Q: Which surface of the target does this nanobody cover? The target is an RNA polymerase sigma-70 region 2 domain-containing protein, and the two starting sequences are these.
Target: MPDPALTQRFETLWRMESPVLIARLARLLGGDVGRAEELAQDTWLAALERWPEQGIPDNPGAWLMTTARNRAIDVLRQHQRVAQQHAQRWKMTWVTICCG
Starting nanobody: QVQLVESGGGLVQAGGSLRLSCAASGSTSSIYITGWYRQAPGKQRDFLAVIIKGKLTFYADSVKGRFTISRDNAKNTAYLQMNSLKVEDTAVYYCAASLRGQGRFAYWGQGTQVTVSS

The predicted pose of the binder on its target:
Amino acid sequence: MPDPALTQRFETLWRMESPVLIARLARLLGGDVGRAEELAQDTWLAALERWPEQGIPDNPGAWLMTTARNRAIDVLRQHQRVAQQHAQRWKMTWVTICCG
Amino acid sequence: QVQLVESGGGLVQAGGSLRLSCAASGSTSSIYITGWYRQAPGKQRDFLAVIIKGKLTFYADSVKGRFTISRDNAKNTAYLQMNSLKVEDTAVYYCAASLRGQGRFAYWGQGTQVTVSS
Repeated sequence: MPDPALTQRFETLWRMESPVLIARLARLLGGDVGRAEELAQDTWLAALERWPEQGIPDNPGAWLMTTARNRAIDVLRQHQRVAQQHAQRWKMTWVTICCG
Repeated sequence: QVQLVESGGGLVQAGGSLRLSCAASGSTSSIYITGWYRQAPGKQRDFLAVIIKGKLTFYADSVKGRFTISRDNAKNTAYLQMNSLKVEDTAVYYCAASLRGQGRFAYWGQGTQVTVSS
């Protein structure tokens, strides 16, 4: 089914999956909700890149969580080196993706 | 590398329309996802819309039905058509790009101001 049906499926999946994904990522990241939201956004972009070409996985929530967990581990390793200063990076508020 | 430049912002009365442009230059063949965001003074940057490979689109609920994202691949330019503008749409509007395989918006424009008066 072409684009409009696919768009609706992605929107529905993100609306359903993102709160749980962010809560789990925040626990993994020691309570850092802001970073959890950034990782969830990055994970959603990865899905938007891959799923149109490869199809939506049989278990989209598991795919999202596995992908986000792998990225979180990479972030934790790198952030030890850069944690002291940074201030202001443009941060996206992922909450507005589904709710405006 | 990729550079993005927004244009088309300005002053408009509520109920009016504007079309923003995001011209990309540099190594643009790798751009896979383009998005639009906005930031009002004192607020966090808000997601508005994305277009994937010039084809699949998603919108924030606050702009769905009023805003349309599109892309002209020949011009390496993305657009945000904004209709039925409201005072609360007043913000600096940014475009962003993600390259194939990147999975995050790594490139951002400088922003263009949109001011909606009542």

A: It covers a helical surface with a greasy middle and a charged rim. The target's L6, F10, L45 and L48 supply the grease, while E11, E49 and E53 supply negative charge and R15 a positive patch. On the nanobody, numbered sequentially, CDR2 residues I52, L56 and F58 sit on the hydrophobic part, CDR1 and CDR3 lean towards L45 and E49, and framework residues D61 and K64 pair with R15 and E11. Every structure here is a computer prediction, and each effect on binding is scored from the predicted interface, not measured.

Q: Start with F58S. F58, at the end of CDR2, packs against the target's T7, F10, E11 and L48. What does serine do there?

A: Predicted binding is much weaker, so the starting design remains the incumbent. The model no longer places the mutant reliably, so S58 has no contacts worth reading. Serine is small and polar, and probably leaves the greasy contact with F10 and L48 unfilled.

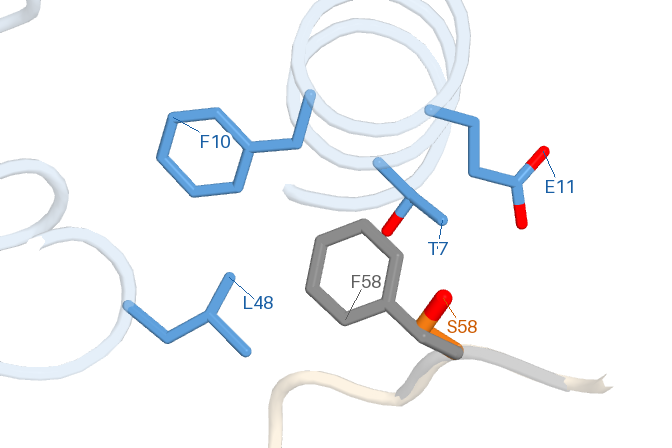
F58S laid onto the earlier design's pose, with the old side chain gray, the new one orange and the target's T7, F10, E11 and L48 blue. Each close-up shows one of several predicted models, with close polar atoms joined by dashes; a bond that most other predictions lack is treated as absent in the text.

Q: Next is F105W, in CDR3. F105 packs on the target's L45. Does a larger aromatic ring change anything?

A: Hardly: predicted binding is about the same, and the incumbent stays. W105 still packs on L45, though the pose shifts. One aromatic seems to replace another at little cost or gain.

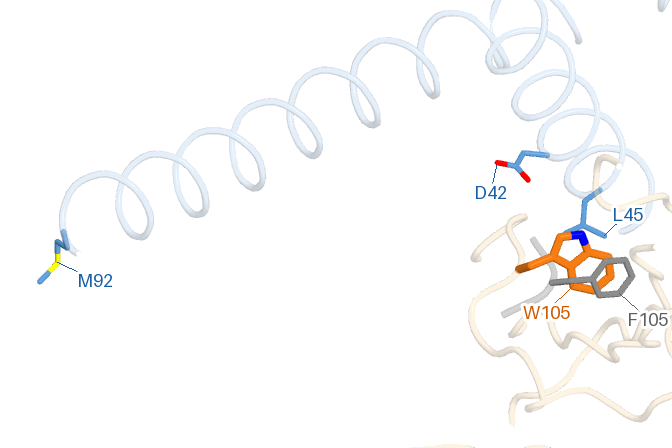
F105W beside the target's D42, L45 and M92.

Q: Now a triple mutant, I33Y/Q102Y/G103A. I33 in CDR1 packs on L45, Q102 in CDR3 only grazes E49, and G103 lightly touches D42, L45, A46, E49 and R71. How does it fare?

A: Predicted binding is weaker, and the incumbent is kept. The mutant's pose is too uncertain to give contacts for any of the three new residues. Since they change together, the loss can't be pinned on one of them.

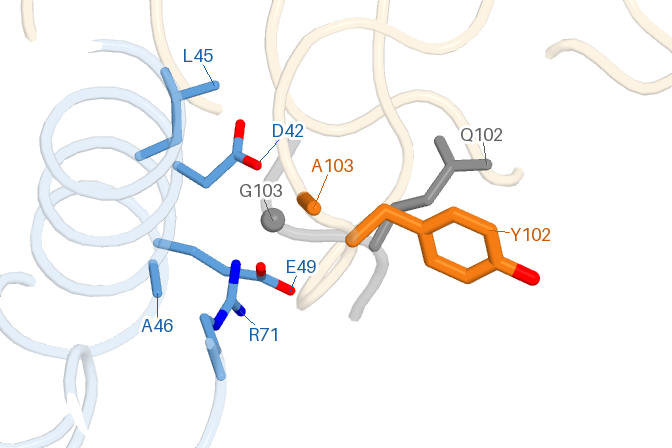
G103A and Q102Y laid onto the earlier design's pose, near the target's D42, L45, A46, E49 and R71.

Q: What about R100K? R100, in CDR3, forms a salt bridge with the target's E53.

A: No real change in predicted binding, so the incumbent stands. K100 makes the same salt bridge in a slightly shifted pose. Lysine keeps the positive charge, which is likely what matters opposite a glutamate.

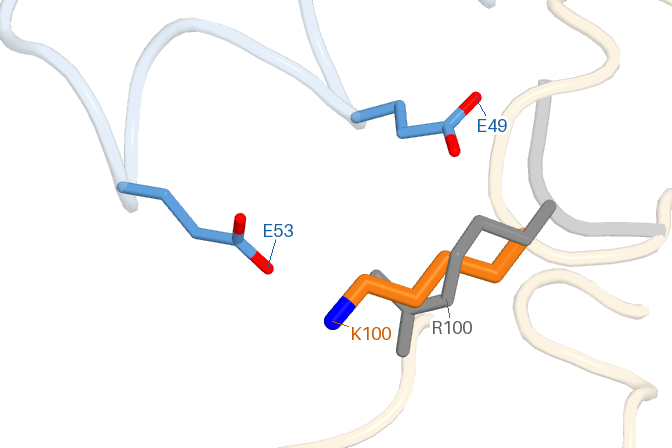
R100K facing the target's E49 and E53.

Q: Then I52F/G101S/G103P. In the incumbent, I52 in CDR2 packs on L48, G101 gives a backbone hydrogen bond to E49, and G103 has its light contacts around L45 and R71.

A: The prediction is much weaker binding, and the mutant is set aside. Its placement on the target is unreliable, so none of the new contacts can be trusted. Proline is rigid and may disturb the CDR3 loop, but with three mutations at once that remains a guess.

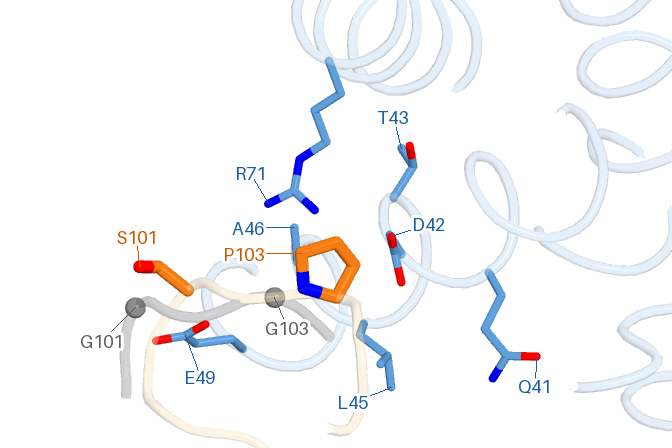
G103P and G101S laid onto the earlier design's pose, with the target's Q41, D42, T43, L45, A46, E49 and R71.

Q: Back to position 58, with F58L this time. F58 still packs on T7, F10, E11 and L48.

A: Predicted binding is roughly level, so the incumbent isn't replaced. L58 keeps T7, E11 and L48 but loses F10. As the pose shifts, the nanobody's K55 gains a salt bridge with E53 and a backbone hydrogen bond with D3. Leucine is still hydrophobic, which probably explains why it is tolerated.

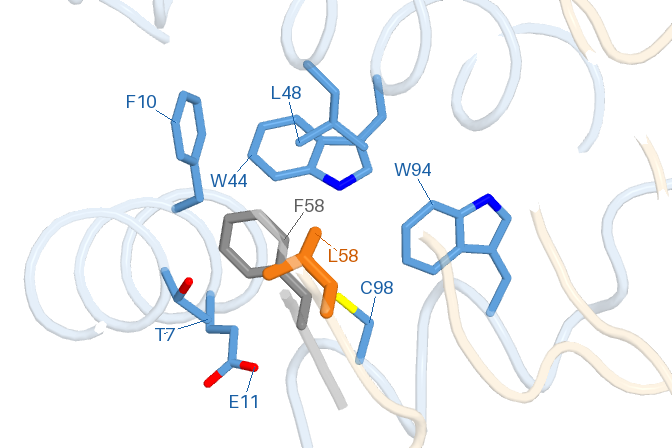
F58L among the target's T7, F10, E11, W44, L48, W94 and C98.

Q: L56E is next. L56, in CDR2, packs on the target's L6, F10 and P52. Can it carry a charge?

A: Not well, by this prediction: binding is weaker, and the incumbent holds. The model gives no dependable position for E56. A negative charge is a poor match for a pocket lined by leucine, phenylalanine and proline, which likely accounts for the loss.

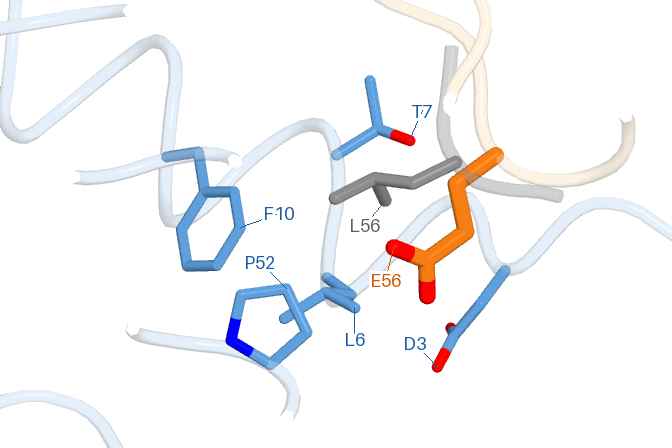
L56E near the target's D3, L6, T7, F10 and P52.

Q: And F105K, replacing the ring that packs on L45?

A: Predicted binding is much weaker, so F105 stays in the incumbent. The mutant doesn't settle into a trustworthy pose. Lysine's charge probably has little to gain against a leucine, where tryptophan was accepted.

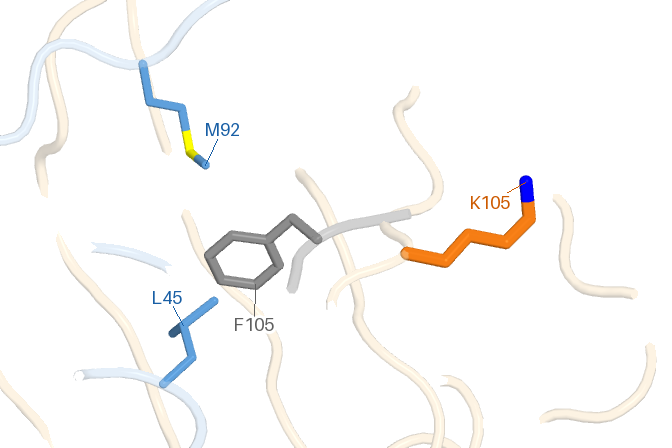
F105K laid onto the earlier design's pose, beside the target's L45 and M92.

Q: Consider Y32N, in CDR1. Y32 packs on E49, hydrogen-bonds to that residue's backbone, and also hydrogen-bonds to E53.

A: Predicted binding is stronger, and the mutant becomes the incumbent, now carrying N32. The asparagine packs on E49 and hydrogen-bonds to it, but the contact with E53 goes. The pose shifts, and two salt bridges disappear as well, D61 with R15 and R100 with E53. The listed contacts shrink, so they don't explain the gain.

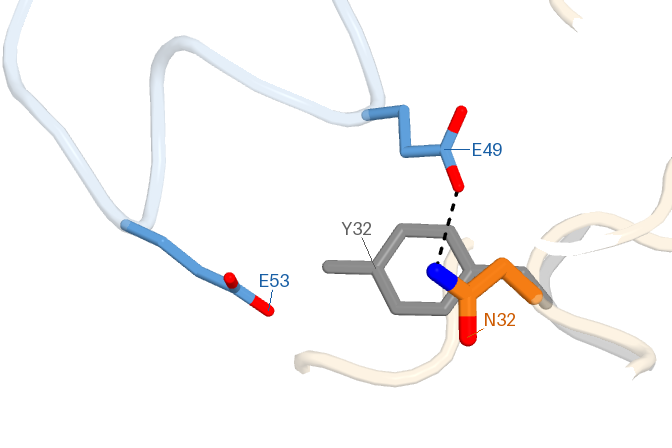
Y32N beside the target's E49 and E53.

Q: With N32 in place, take I52Y/F105W. I52 packs on L48 and F105 on L45.

A: Stronger predicted binding again, and both mutations are carried forward. Y52 packs on L48, E49, P52 and E53, with hydrogen bonds to E49's backbone and to E53, while W105 stays on L45. Elsewhere, I33 and V50 now reach L48, V50 also meets W44, and L56 loses F10. Tyrosine's mix of ring and hydroxyl suits this half-greasy, half-acidic spot, which may help, but the pair isn't separated here.

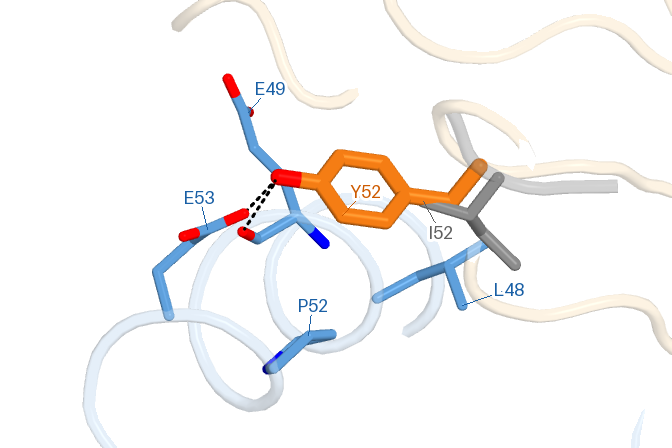
I52Y with the target's L48, E49, P52 and E53.

Q: On that incumbent, what of I33A/G103L/W105D? I33 packs on L45 and L48, G103 gives a backbone hydrogen bond to R71, and W105 packs on L45.

A: Much weaker predicted binding, so the incumbent is unchanged. The complex is no longer modelled with confidence. Two of the mutations strip hydrophobic bulk from around L45, a plausible cause, though G103L may contribute too.

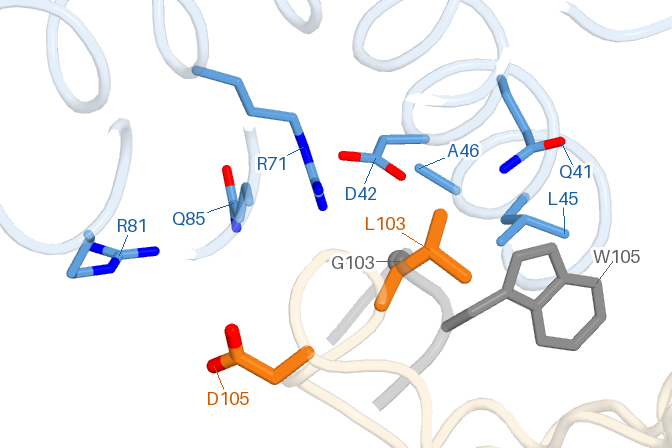
G103L and W105D laid onto the earlier design's pose, near the target's Q41, D42, L45, A46, R71, R81 and Q85.

Q: Y52F/G103S comes next. Y52 has its packing and its hydrogen bonds to E49 and E53, and G103 its backbone bond to R71.

A: This mutant is rejected, with predicted binding much weaker. Neither new residue can be placed securely. Phenylalanine lacks the hydroxyl needed for Y52's side-chain hydrogen bonds, which could matter, but G103S changes at the same time.

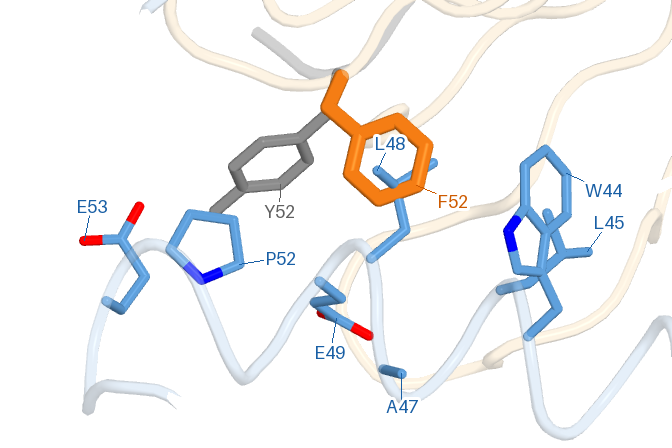
Y52F laid onto the earlier design's pose, with the target's W44, L45, A47, L48, E49, P52 and E53.

Q: Does R100K behave differently now? In this incumbent R100 lies only lightly against E49, without a salt bridge.

A: Predicted binding is again much the same, and R100 is retained. K100 has the same light contact with E49. Keeping the positive charge near an acidic residue probably keeps the swap neutral.

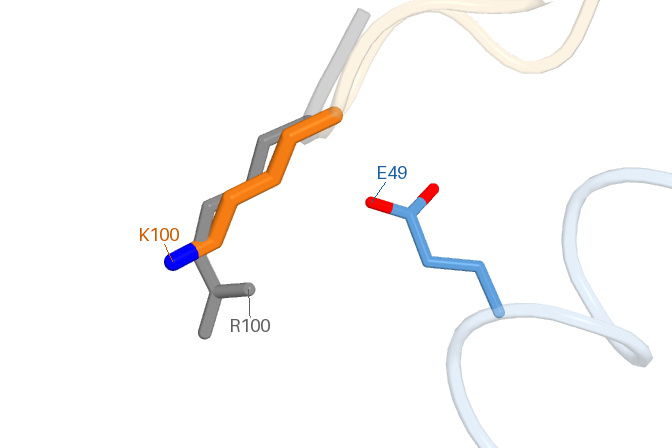
R100K near the target's E49.

Q: How about I33R/G54A/G103T? I33 packs on L45 and L48, G54 in CDR2 brushes M1 and P2, and G103 bonds to R71 through its backbone.

A: The mutant is predicted to bind much more weakly, and the incumbent remains. No reliable arrangement emerges for the new side chains. Putting arginine's charge against two leucines is a likely problem, but the other two mutations can't be cleared.

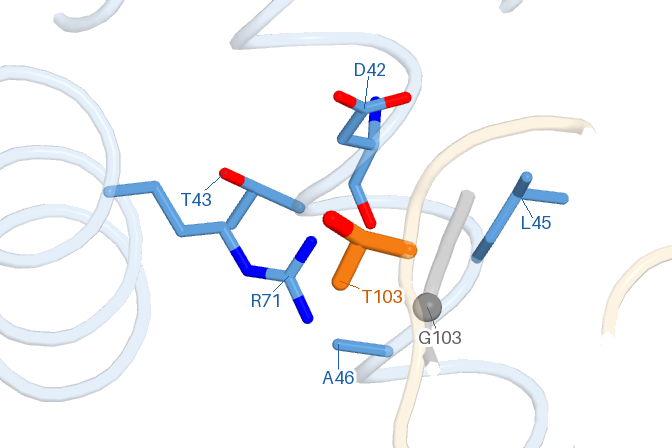
G103T laid onto the earlier design's pose, near the target's D42, T43, L45, A46 and R71.

Q: Try F58L once more, since F58 now packs on T7, F10, E11, W44 and L48.

A: This time predicted binding is stronger, and L58 joins the incumbent. It packs on F10 and E11 only. L56 regains F10 but gives up P52, and V50 loses W44. Fewer contacts are listed, so they don't account for the gain; the same swap made little difference in the starting design, so its effect seems to depend on the surroundings.

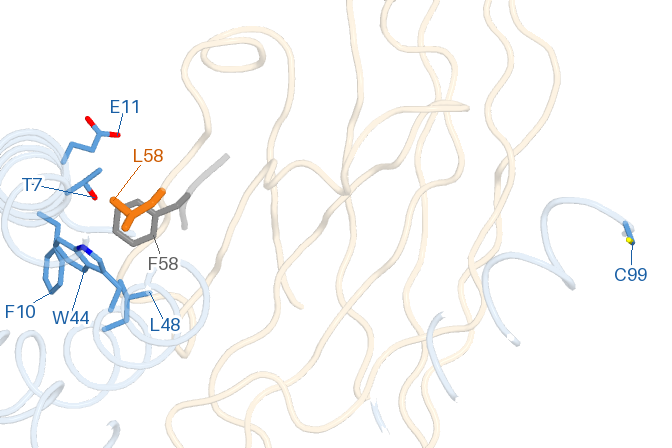
F58L among the target's T7, F10, E11, W44, L48 and C99.

Q: Q102E puts a negative charge in CDR3. Q102 gives a backbone hydrogen bond to the target's R71.

A: Predicted binding barely moves, and Q102 stays. E102 makes the same bond, and since it comes from the backbone, changing the side chain plausibly leaves it intact.

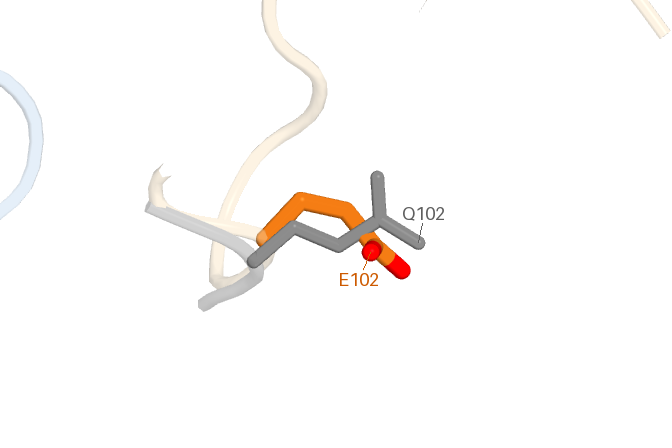
Q102E, with no target residue close enough to be drawn.

Q: Finally, Y52T/K55A/G103Y. Y52 packs on L48, E49, P52 and E53 and hydrogen-bonds to E49 and E53. K55, in CDR2, has a salt bridge with E53 and a backbone bond with D3, and G103 bonds to R71.

A: Predicted binding is stronger, and all three mutations are kept. T52 packs on L48 alone, A55 packs on P2, and Y103 packs on A46 and E49. Against that, V50 and L56 lose L48, and R104 now sits near R71, a pairing of like charges. Y103's added surface may repay the lost polar contacts, but the three mutations aren't tested apart.

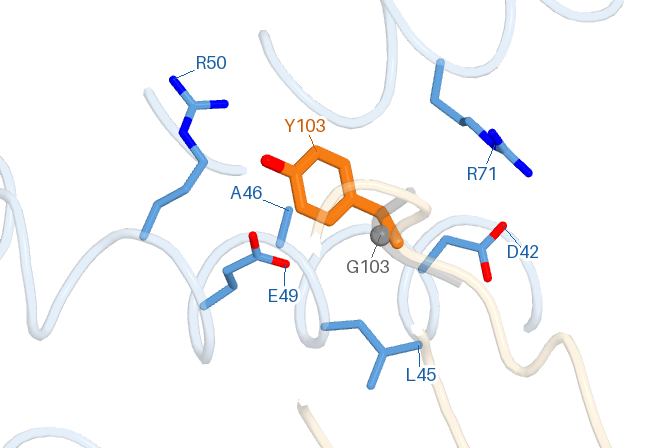
G103Y with the target's D42, L45, A46, E49, R50 and R71.

Q: So which design ends up best, and how far has it come?

A: The last incumbent, with Y32N/I52T/K55A/F58L/G103Y/F105W relative to the start. Its predicted binding is much stronger than the starting design's, and its interface is modelled with confidence.
Final nanobody: QVQLVESGGGLVQAGGSLRLSCAASGSTSSINITGWYRQAPGKQRDFLAVITKGALTLYADSVKGRFTISRDNAKNTAYLQMNSLKVEDTAVYYCAASLRGQYRWAYWGQGTQVTVSS

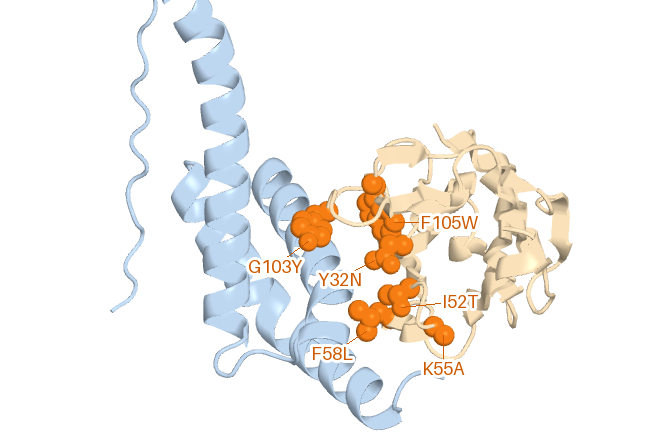
The whole final complex, target pale blue and nanobody pale orange, with side chains that differ from the start as orange spheres.

Q: What, then, does this target want from a binder?

A: The predictions favor hydrophobic side chains over the greasy centre. Position 56 wants something like leucine against L6 and F10, and glutamate there is costly. Position 58 accepts phenylalanine or leucine but not serine. Position 105 wants an aromatic on L45, and lysine fails. I33 is best left alone, since tyrosine, alanine and arginine all appear in losing mutants, though never by themselves.

Around the acidic rim, position 100 needs a positive charge, with arginine and lysine interchangeable; in the final model R100 pairs with both E49 and E53. Asparagine at 32 is favored over tyrosine, for reasons the contacts don't show. Position 52 is less settled: tyrosine and threonine appear in winning combinations, phenylalanine only in losing ones. At 103, tyrosine arrives with a gain, whereas alanine, proline, leucine, serine and threonine all come with losses, always alongside other mutations. Above all, avoid placing charge or small polar groups where the target offers only grease.